# A helical minibinder against a Clostridium ferric uptake regulator

This site asks a binder to handle several kinds of chemistry at once. A helical face mixes aromatic and aliphatic side chains with polar and basic ones, and beside it lies a strongly acidic stretch. A binder has to cover the nonpolar surface without stranding the charges around it. The target is a ferric uptake regulator family protein from Clostridium, and the binder is a 73-residue design with two helices. All structures and binding outcomes here are computed, not measured.

Target sequence: MQELLEEIRNSLKEKGYKITQPREKVLDIIIKNQYKHLTSDEIYVLIKKDYPKIGISTVYRTMQLLERINIVCKFDSDEEGIRYELMEPNDKYQHPHLICKNCNKVYPVKDINLEQIKNKIDKNFNLKIIDYSLKFYGICKNCSKL

Starting binder: GSSSSSSQEALDREFQRLLRAQRRVRRQIRRVSRQLRRSGGSRGRRRLRRELRELKQMARALQEAMEAILKAQ

In the starting model, binder Phe15, Leu19 and Leu70 sit around target Tyr60, while binder Arg26, Arg37 and Lys56 meet the acidic pair Asp78 and Glu79. Every substitution is in the binder, and each round is compared with the baseline, the best design up to that point.

## The acidic stretch and the ends of the interface

Round 1 makes D12T and R26K, and is predicted to bind far worse. On the first helix, binder Asp12 hydrogen-bonds to target Ser57 and Arg26 to the backbone of target Asp78. The variant has no reliable pose, so although lysine keeps the charge, its contacts cannot be read.

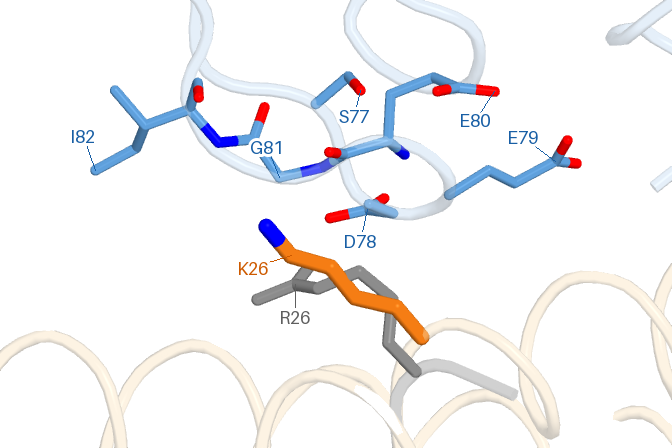
R26K overlaid on the baseline pose near target Asp78 and Glu79, with the old side chain gray, the new one orange and target residues blue. Dashes in these pictures mark polar contacts in a single prediction; the text follows the consensus of the predictions, so the two can differ.

Round 2, R45Q with Q73D, is a poorer predicted binder. The terminal Asp73 trades a hydrogen bond to target Arg61 for a salt bridge, while Gln45 loses arginine's hydrogen bond to the backbone of target Lys145. An exposed ion pair at a chain end may be too weak to repay that loss.

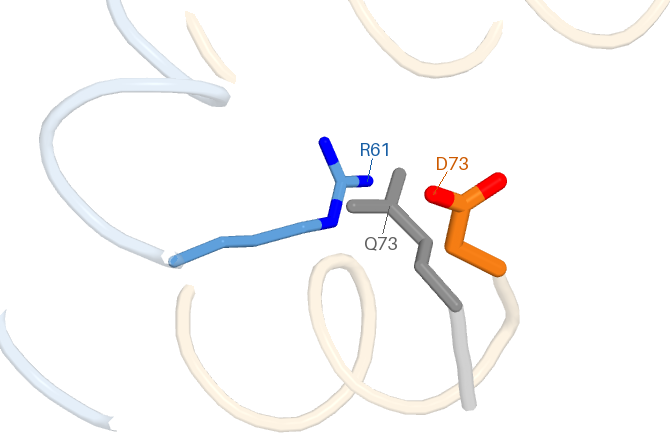
Q73D beside target Arg61.

In round 3, R26M and L70N are computed to be strongly unfavorable. Met26 still lies against target Glu79 but cannot donate arginine's hydrogen bond to the Asp78 backbone, and binder Lys56 stops packing on Asp78. On the second helix, Asn70 gives up leucine's contact with target Tyr60 and hydrogen-bonds to Gln64. Either change could be responsible.

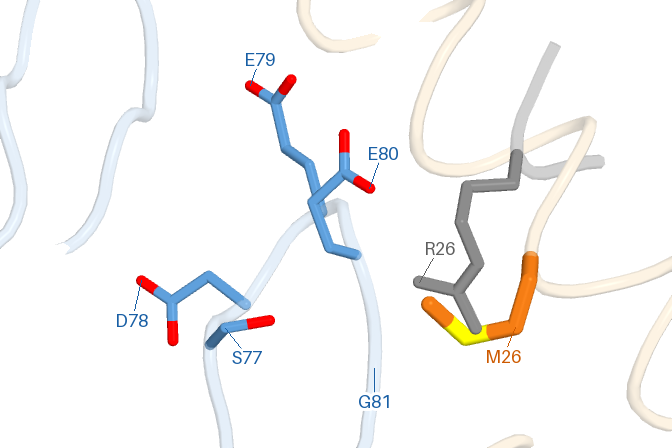
R26M beside target Asp78 and Glu79.

Round 4 pairs D12L with S33V and is predicted to destabilize the complex severely. Both remove hydrogen-bonding groups, from binder Asp12 facing target Ser57 and from binder Ser33 facing target Glu79. Nonpolar replacements may suit these partners poorly, but no dependable pose remains to show it.

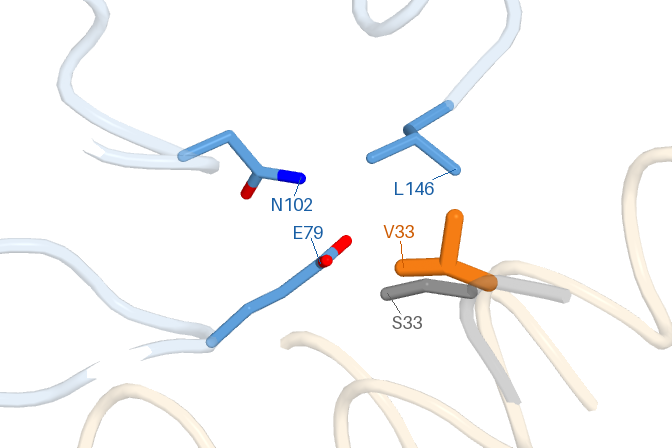
S33V overlaid on the baseline pose near target Glu79 and Leu146.

## The Tyr60 face and its surroundings

F15Y and L19I, in round 5, give a much poorer predicted binder. Binder Phe15 and Leu19 normally cover target Ile56, Ser57 and Tyr60, and the variant's placement is uncertain. That an added hydroxyl and a shifted branch cost so much together suggests a close fit here.

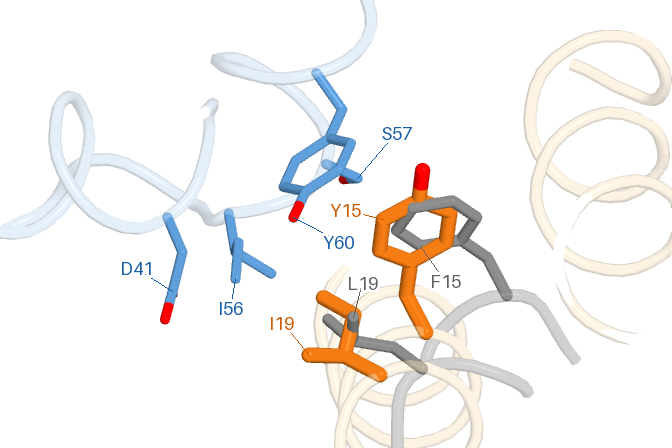
F15Y and L19I near target Ile56, Ser57 and Tyr60.

Round 6 introduces I29H and L52V, and predicted binding is essentially unchanged. His29 rests on target Asp78 and Glu79 as isoleucine does, so this position seems to accept a polar ring. Binder position 52 has no lasting target contact in either form. The baseline stays.

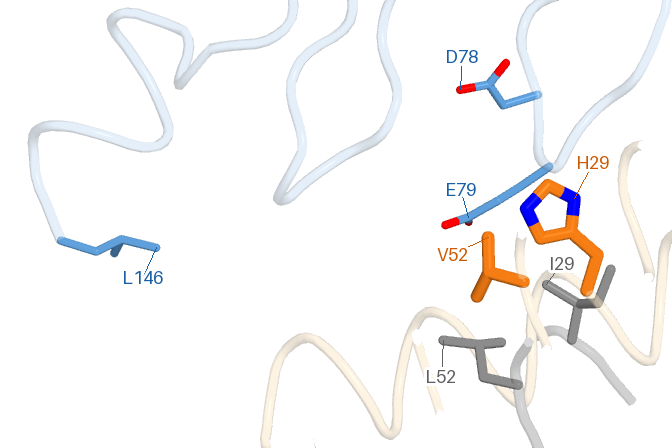
I29H and L52V, with target Asp78, Glu79 and Leu146.

With K56I and Q57R, round 7 is predicted to bind far worse. Binder Ile56 keeps lysine's packing against target Asp78 but loses the salt bridge, and position 57 makes no steady contact before or after. The missing positive charge beside Asp78 is the likelier cause.

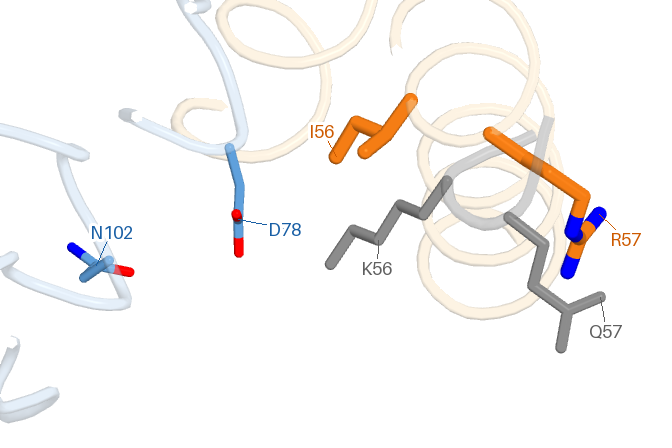
K56I and Q57R, with target Asp78 and Asn102.

Round 8 combines Q22Y with L70N and is predicted to bind better. Binder Tyr22 packs on target Tyr60, where glutamine had no steady contact. Asn70 leaves that ring and hydrogen-bonds to Gln64 and the Arg61 backbone. The pose shifts: binder Asp12 exchanges target Ser57 for a salt bridge with Arg61, which Phe15 now also touches. Tyr22 may supply the ring coverage that Leu70 gave up, though neither substitution is tested alone. Since L70N also appears in round 3, suspicion there moves toward R26M. Both Tyr22 and Asn70 enter the baseline.

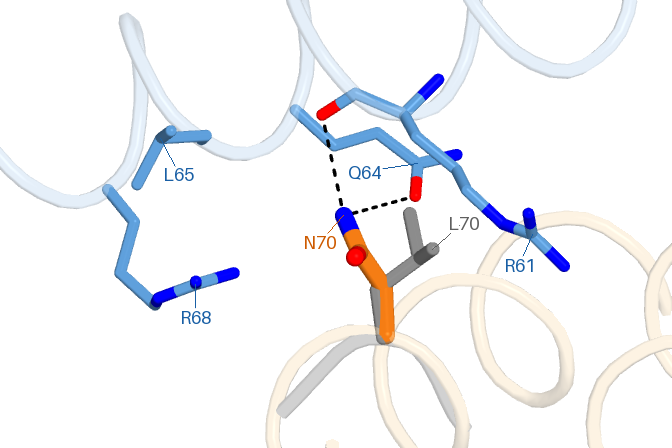
L70N near target Arg61 and Gln64, with the old binder overlaid on the new pose.

## Charge pairs along the binder helices

Round 9, R23H with R37Y, is computed to be unfavorable. Binder His23 replaces a salt bridge to target Asp41 with hydrogen bonds to Asp41 and Tyr60. Tyr37 loses the bridge to target Glu79 and only grazes Asn102. A new pairing of binder Arg60 with target Asp76 apparently does not compensate.

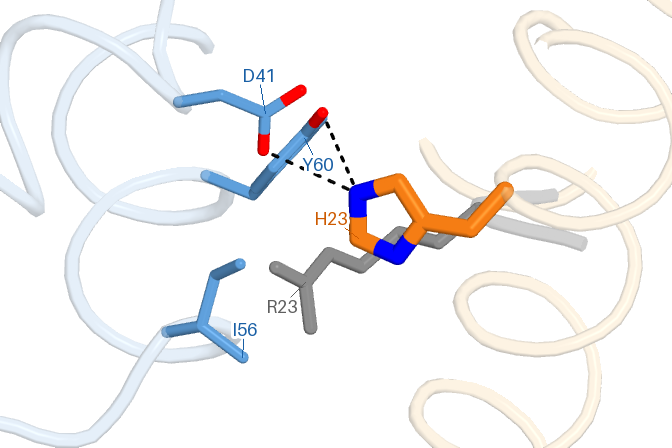
R23H among target Asp41, Ile56 and Tyr60.

R26E and E67R follow in round 10 and are predicted to destabilize the complex greatly. Binder Glu26 cannot donate hydrogen bonds to the backbone of target Asp78 and Glu79, and it brings negative charge toward them. The Arg37 bridge to Glu79 also goes. Binder Arg67 pairs with the target's own Glu67 but sits near target Lys74, turning an attraction into a probable repulsion.

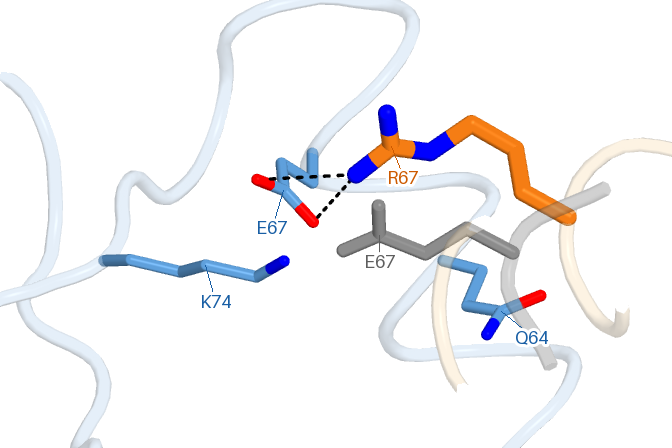
E67R near target Gln64, Glu67 and Lys74.

## Around Arg61 and Ile56

Round 11 makes D12R and N70Q, a far poorer predicted binder. Both binder positions engage target Arg61 in the baseline, and the variant yields no trustworthy pose. Arg12 would put like charges together, while the longer Gln70 might misplace its amide.

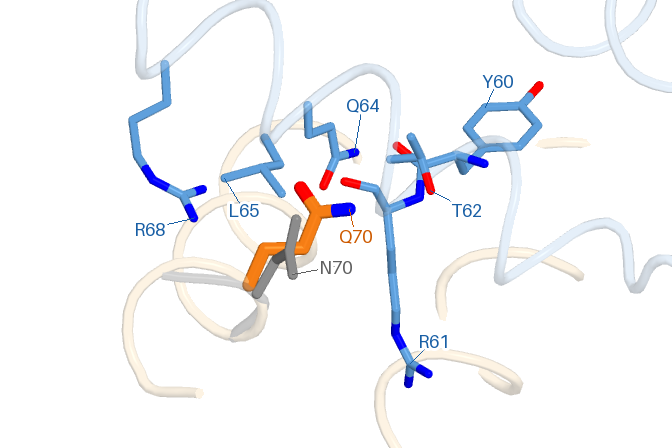
N70Q overlaid on the baseline pose near target Arg61 and Gln64.

In round 12, L19A and N70L are computed to be highly unfavorable. Binder Ala19 scarcely reaches target Ile56 and no longer covers Ser57 or Tyr60. Leu70 packs on Ser57, Tyr60 and Arg61 without asparagine's hydrogen bonds. The pose moves, separating binder Asp12 and Phe15 from Arg61 and Tyr22 from Tyr60. Leu70 is tolerated in the starting design, so the missing bulk at 19 plausibly contributes.

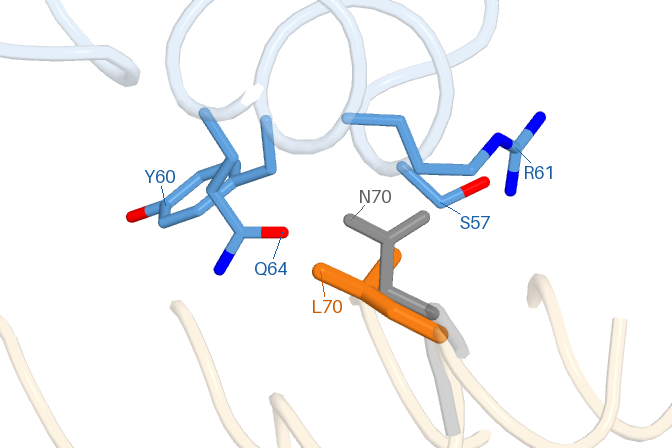
N70L near target Ser57, Tyr60 and Arg61, with the old binder overlaid on the new pose.

Round 13, R23E with E67N, is predicted to bind much worse. It reverses the binder charge facing target Asp41 and removes the one facing target Lys74. Losing those salt bridges is a reasonable explanation, though the pose is too uncertain to confirm it.

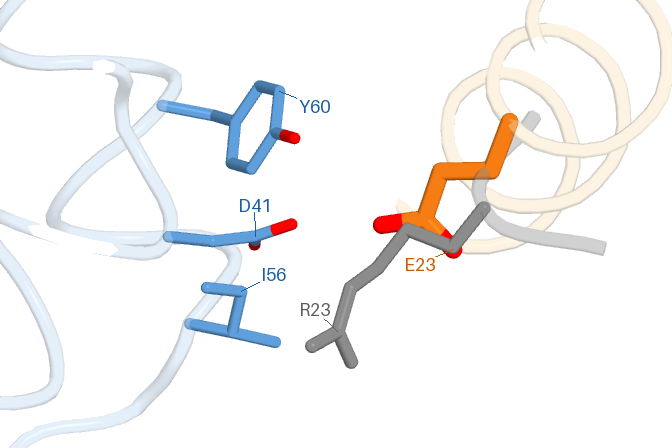
R23E near target Asp41, Ile56 and Tyr60.

L19R and N70Q, in round 14, are predicted to destabilize the complex substantially. Binder Arg19 gains a salt bridge to target Asp41 and still touches Ile56 and Tyr60. Gln70 hydrogen-bonds to the Ser57 backbone instead of Arg61 and Gln64. The contacts that binder Asp12, Phe15 and Tyr22 gained in round 8 disappear, suggesting that these longer side chains disturb the wider fit.

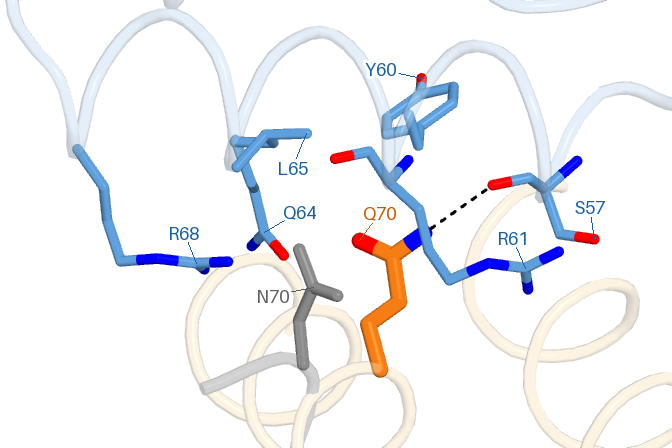
N70Q near target Ser57, Tyr60, Arg61 and Gln64.

Round 15 brings S7E and D12E, and is computed to be about neutral. Binder Glu12 preserves the salt bridge to target Arg61, and position 7 remains without a steady contact. Charge seems to matter more than exact length at 12. The baseline keeps Ser7 and Asp12.

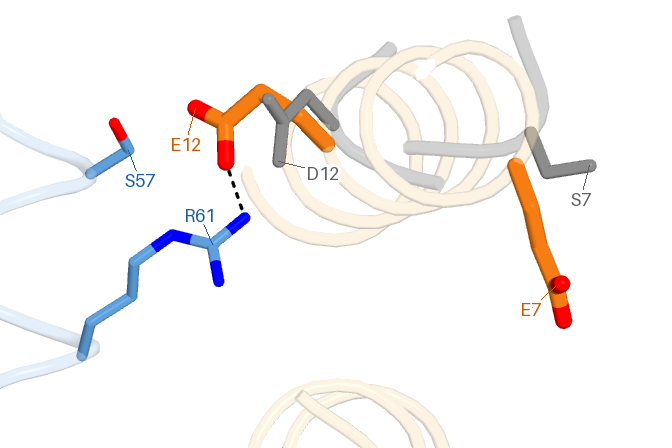
D12E and S7E, with target Ser57 and Arg61.

Round 16, Y22W with N70Q, is a much poorer predicted binder. It enlarges both the binder ring on target Tyr60 and the amide beside Arg61, and no clear pose emerges. Every variant with Gln70 has fared badly, but always alongside another substitution, so the blame cannot be divided.

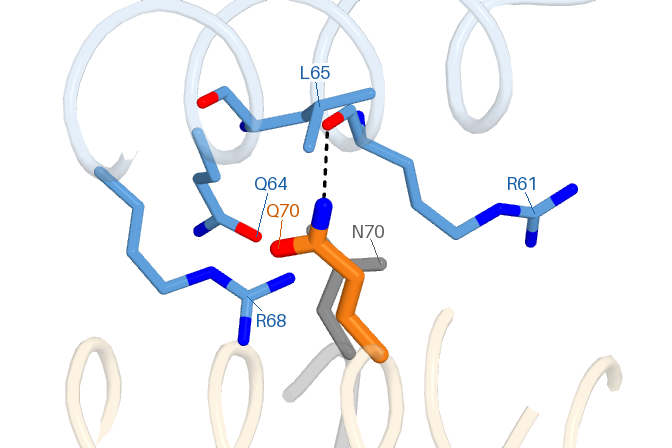
N70Q near target Arg61, Gln64 and Leu65.

## The flanks of the Tyr60 face and Glu79

R47A and Q63F, in round 17, are predicted to stabilize the complex. Binder Gln63 only brushes target Gln64 and Tyr84, whereas Phe63 packs against Tyr60, Gln64 and Ile82. Position 47 has no steady contact either way. The added nonpolar coverage probably explains the gain, although an indirect effect of Ala47 is not excluded. Both are carried into the baseline.

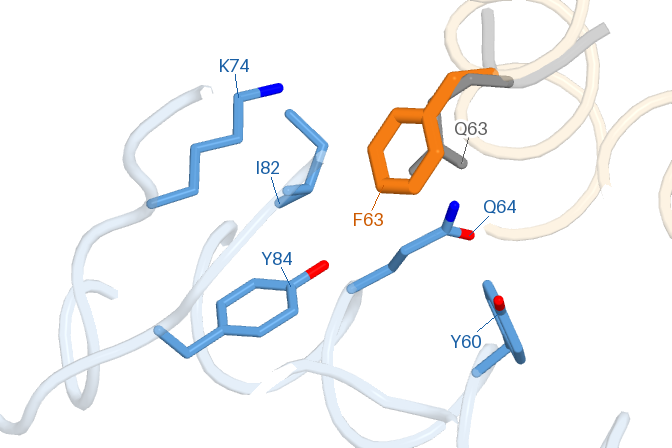
Q63F among target Tyr60, Gln64, Ile82 and Tyr84.

Round 18, S33G with G41D, leaves predicted binding about level. Binder Gly33 retains little of serine's packing on target Glu79, which suggests that this contact is minor. Binder position 41, in the loop, has no steady target contact as either residue. Neither substitution is kept.

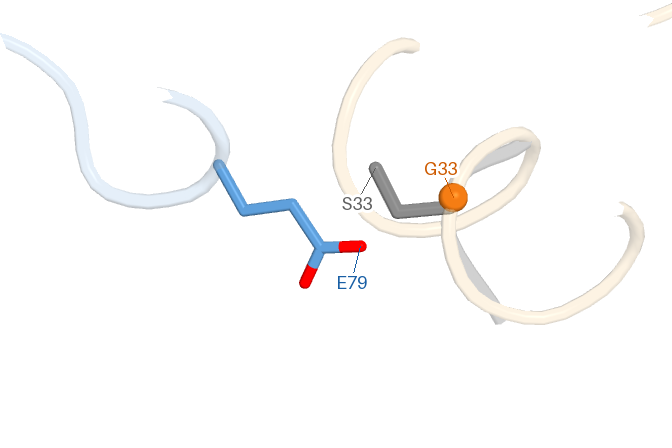
S33G beside target Glu79.

Round 19 joins D12E to F15N and is predicted to bind far worse. The pose is unresolved, but Glu12 is tolerated in round 15, which points to F15N. A small amide probably cannot replace binder Phe15's ring across target Ser57, Tyr60 and Arg61.

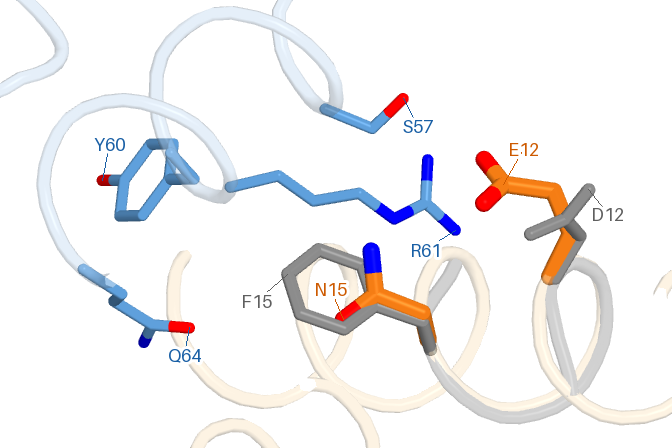
F15N and D12E overlaid on the baseline pose near target Ser57, Tyr60 and Arg61.

## What the target favors

The best design is the round 17 baseline, carrying Q22Y, R47A, Q63F and L70N. It is predicted to bind far better than the start, with a confidently modelled interface.

Final binder: GSSSSSSQEALDREFQRLLRAYRRVRRQIRRVSRQLRRSGGSRGRRALRRELRELKQMARALFEAMEAINKAQ

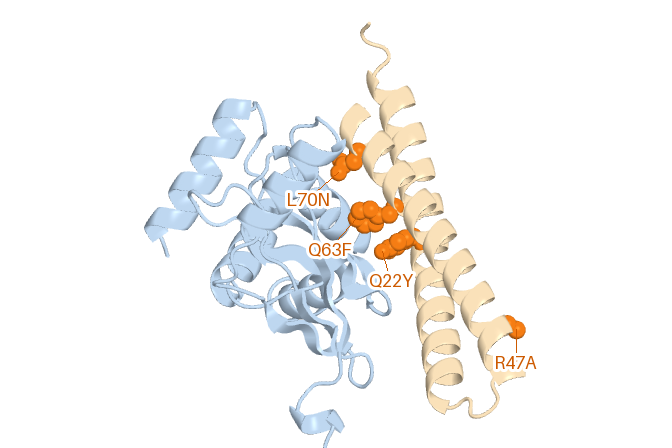
The final complex, with the target pale blue, the binder pale orange and side chains that differ from the start as orange spheres.

The predictions favor surrounding target Tyr60 with well-fitted nonpolar and aromatic side chains: binder Phe15, Leu19, Tyr22, Phe63 and Met66. Beside this cluster they favor a short amide at 70, in the company of Tyr22, bonding to target Gln64 and the Arg61 backbone.

Around the cluster, they favor complementary charges. An acid at binder position 12 meets target Arg61, and binder Glu67 meets Lys74. Binder Arg23, Arg37 and Lys56 pair with target Asp41, Glu79 and Asp78 respectively, while Arg26 hydrogen-bonds to the backbone of the acidic stretch. Binder positions 29 and 33 appear more forgiving.

Because substitutions come in pairs, most single-position preferences remain inferences. The predictions argue against reversing or removing these charges, replacing Arg26, reshaping Phe15 or Leu19, and lengthening Asn70. They also give no reason to accept a new salt bridge at the cost of established contacts.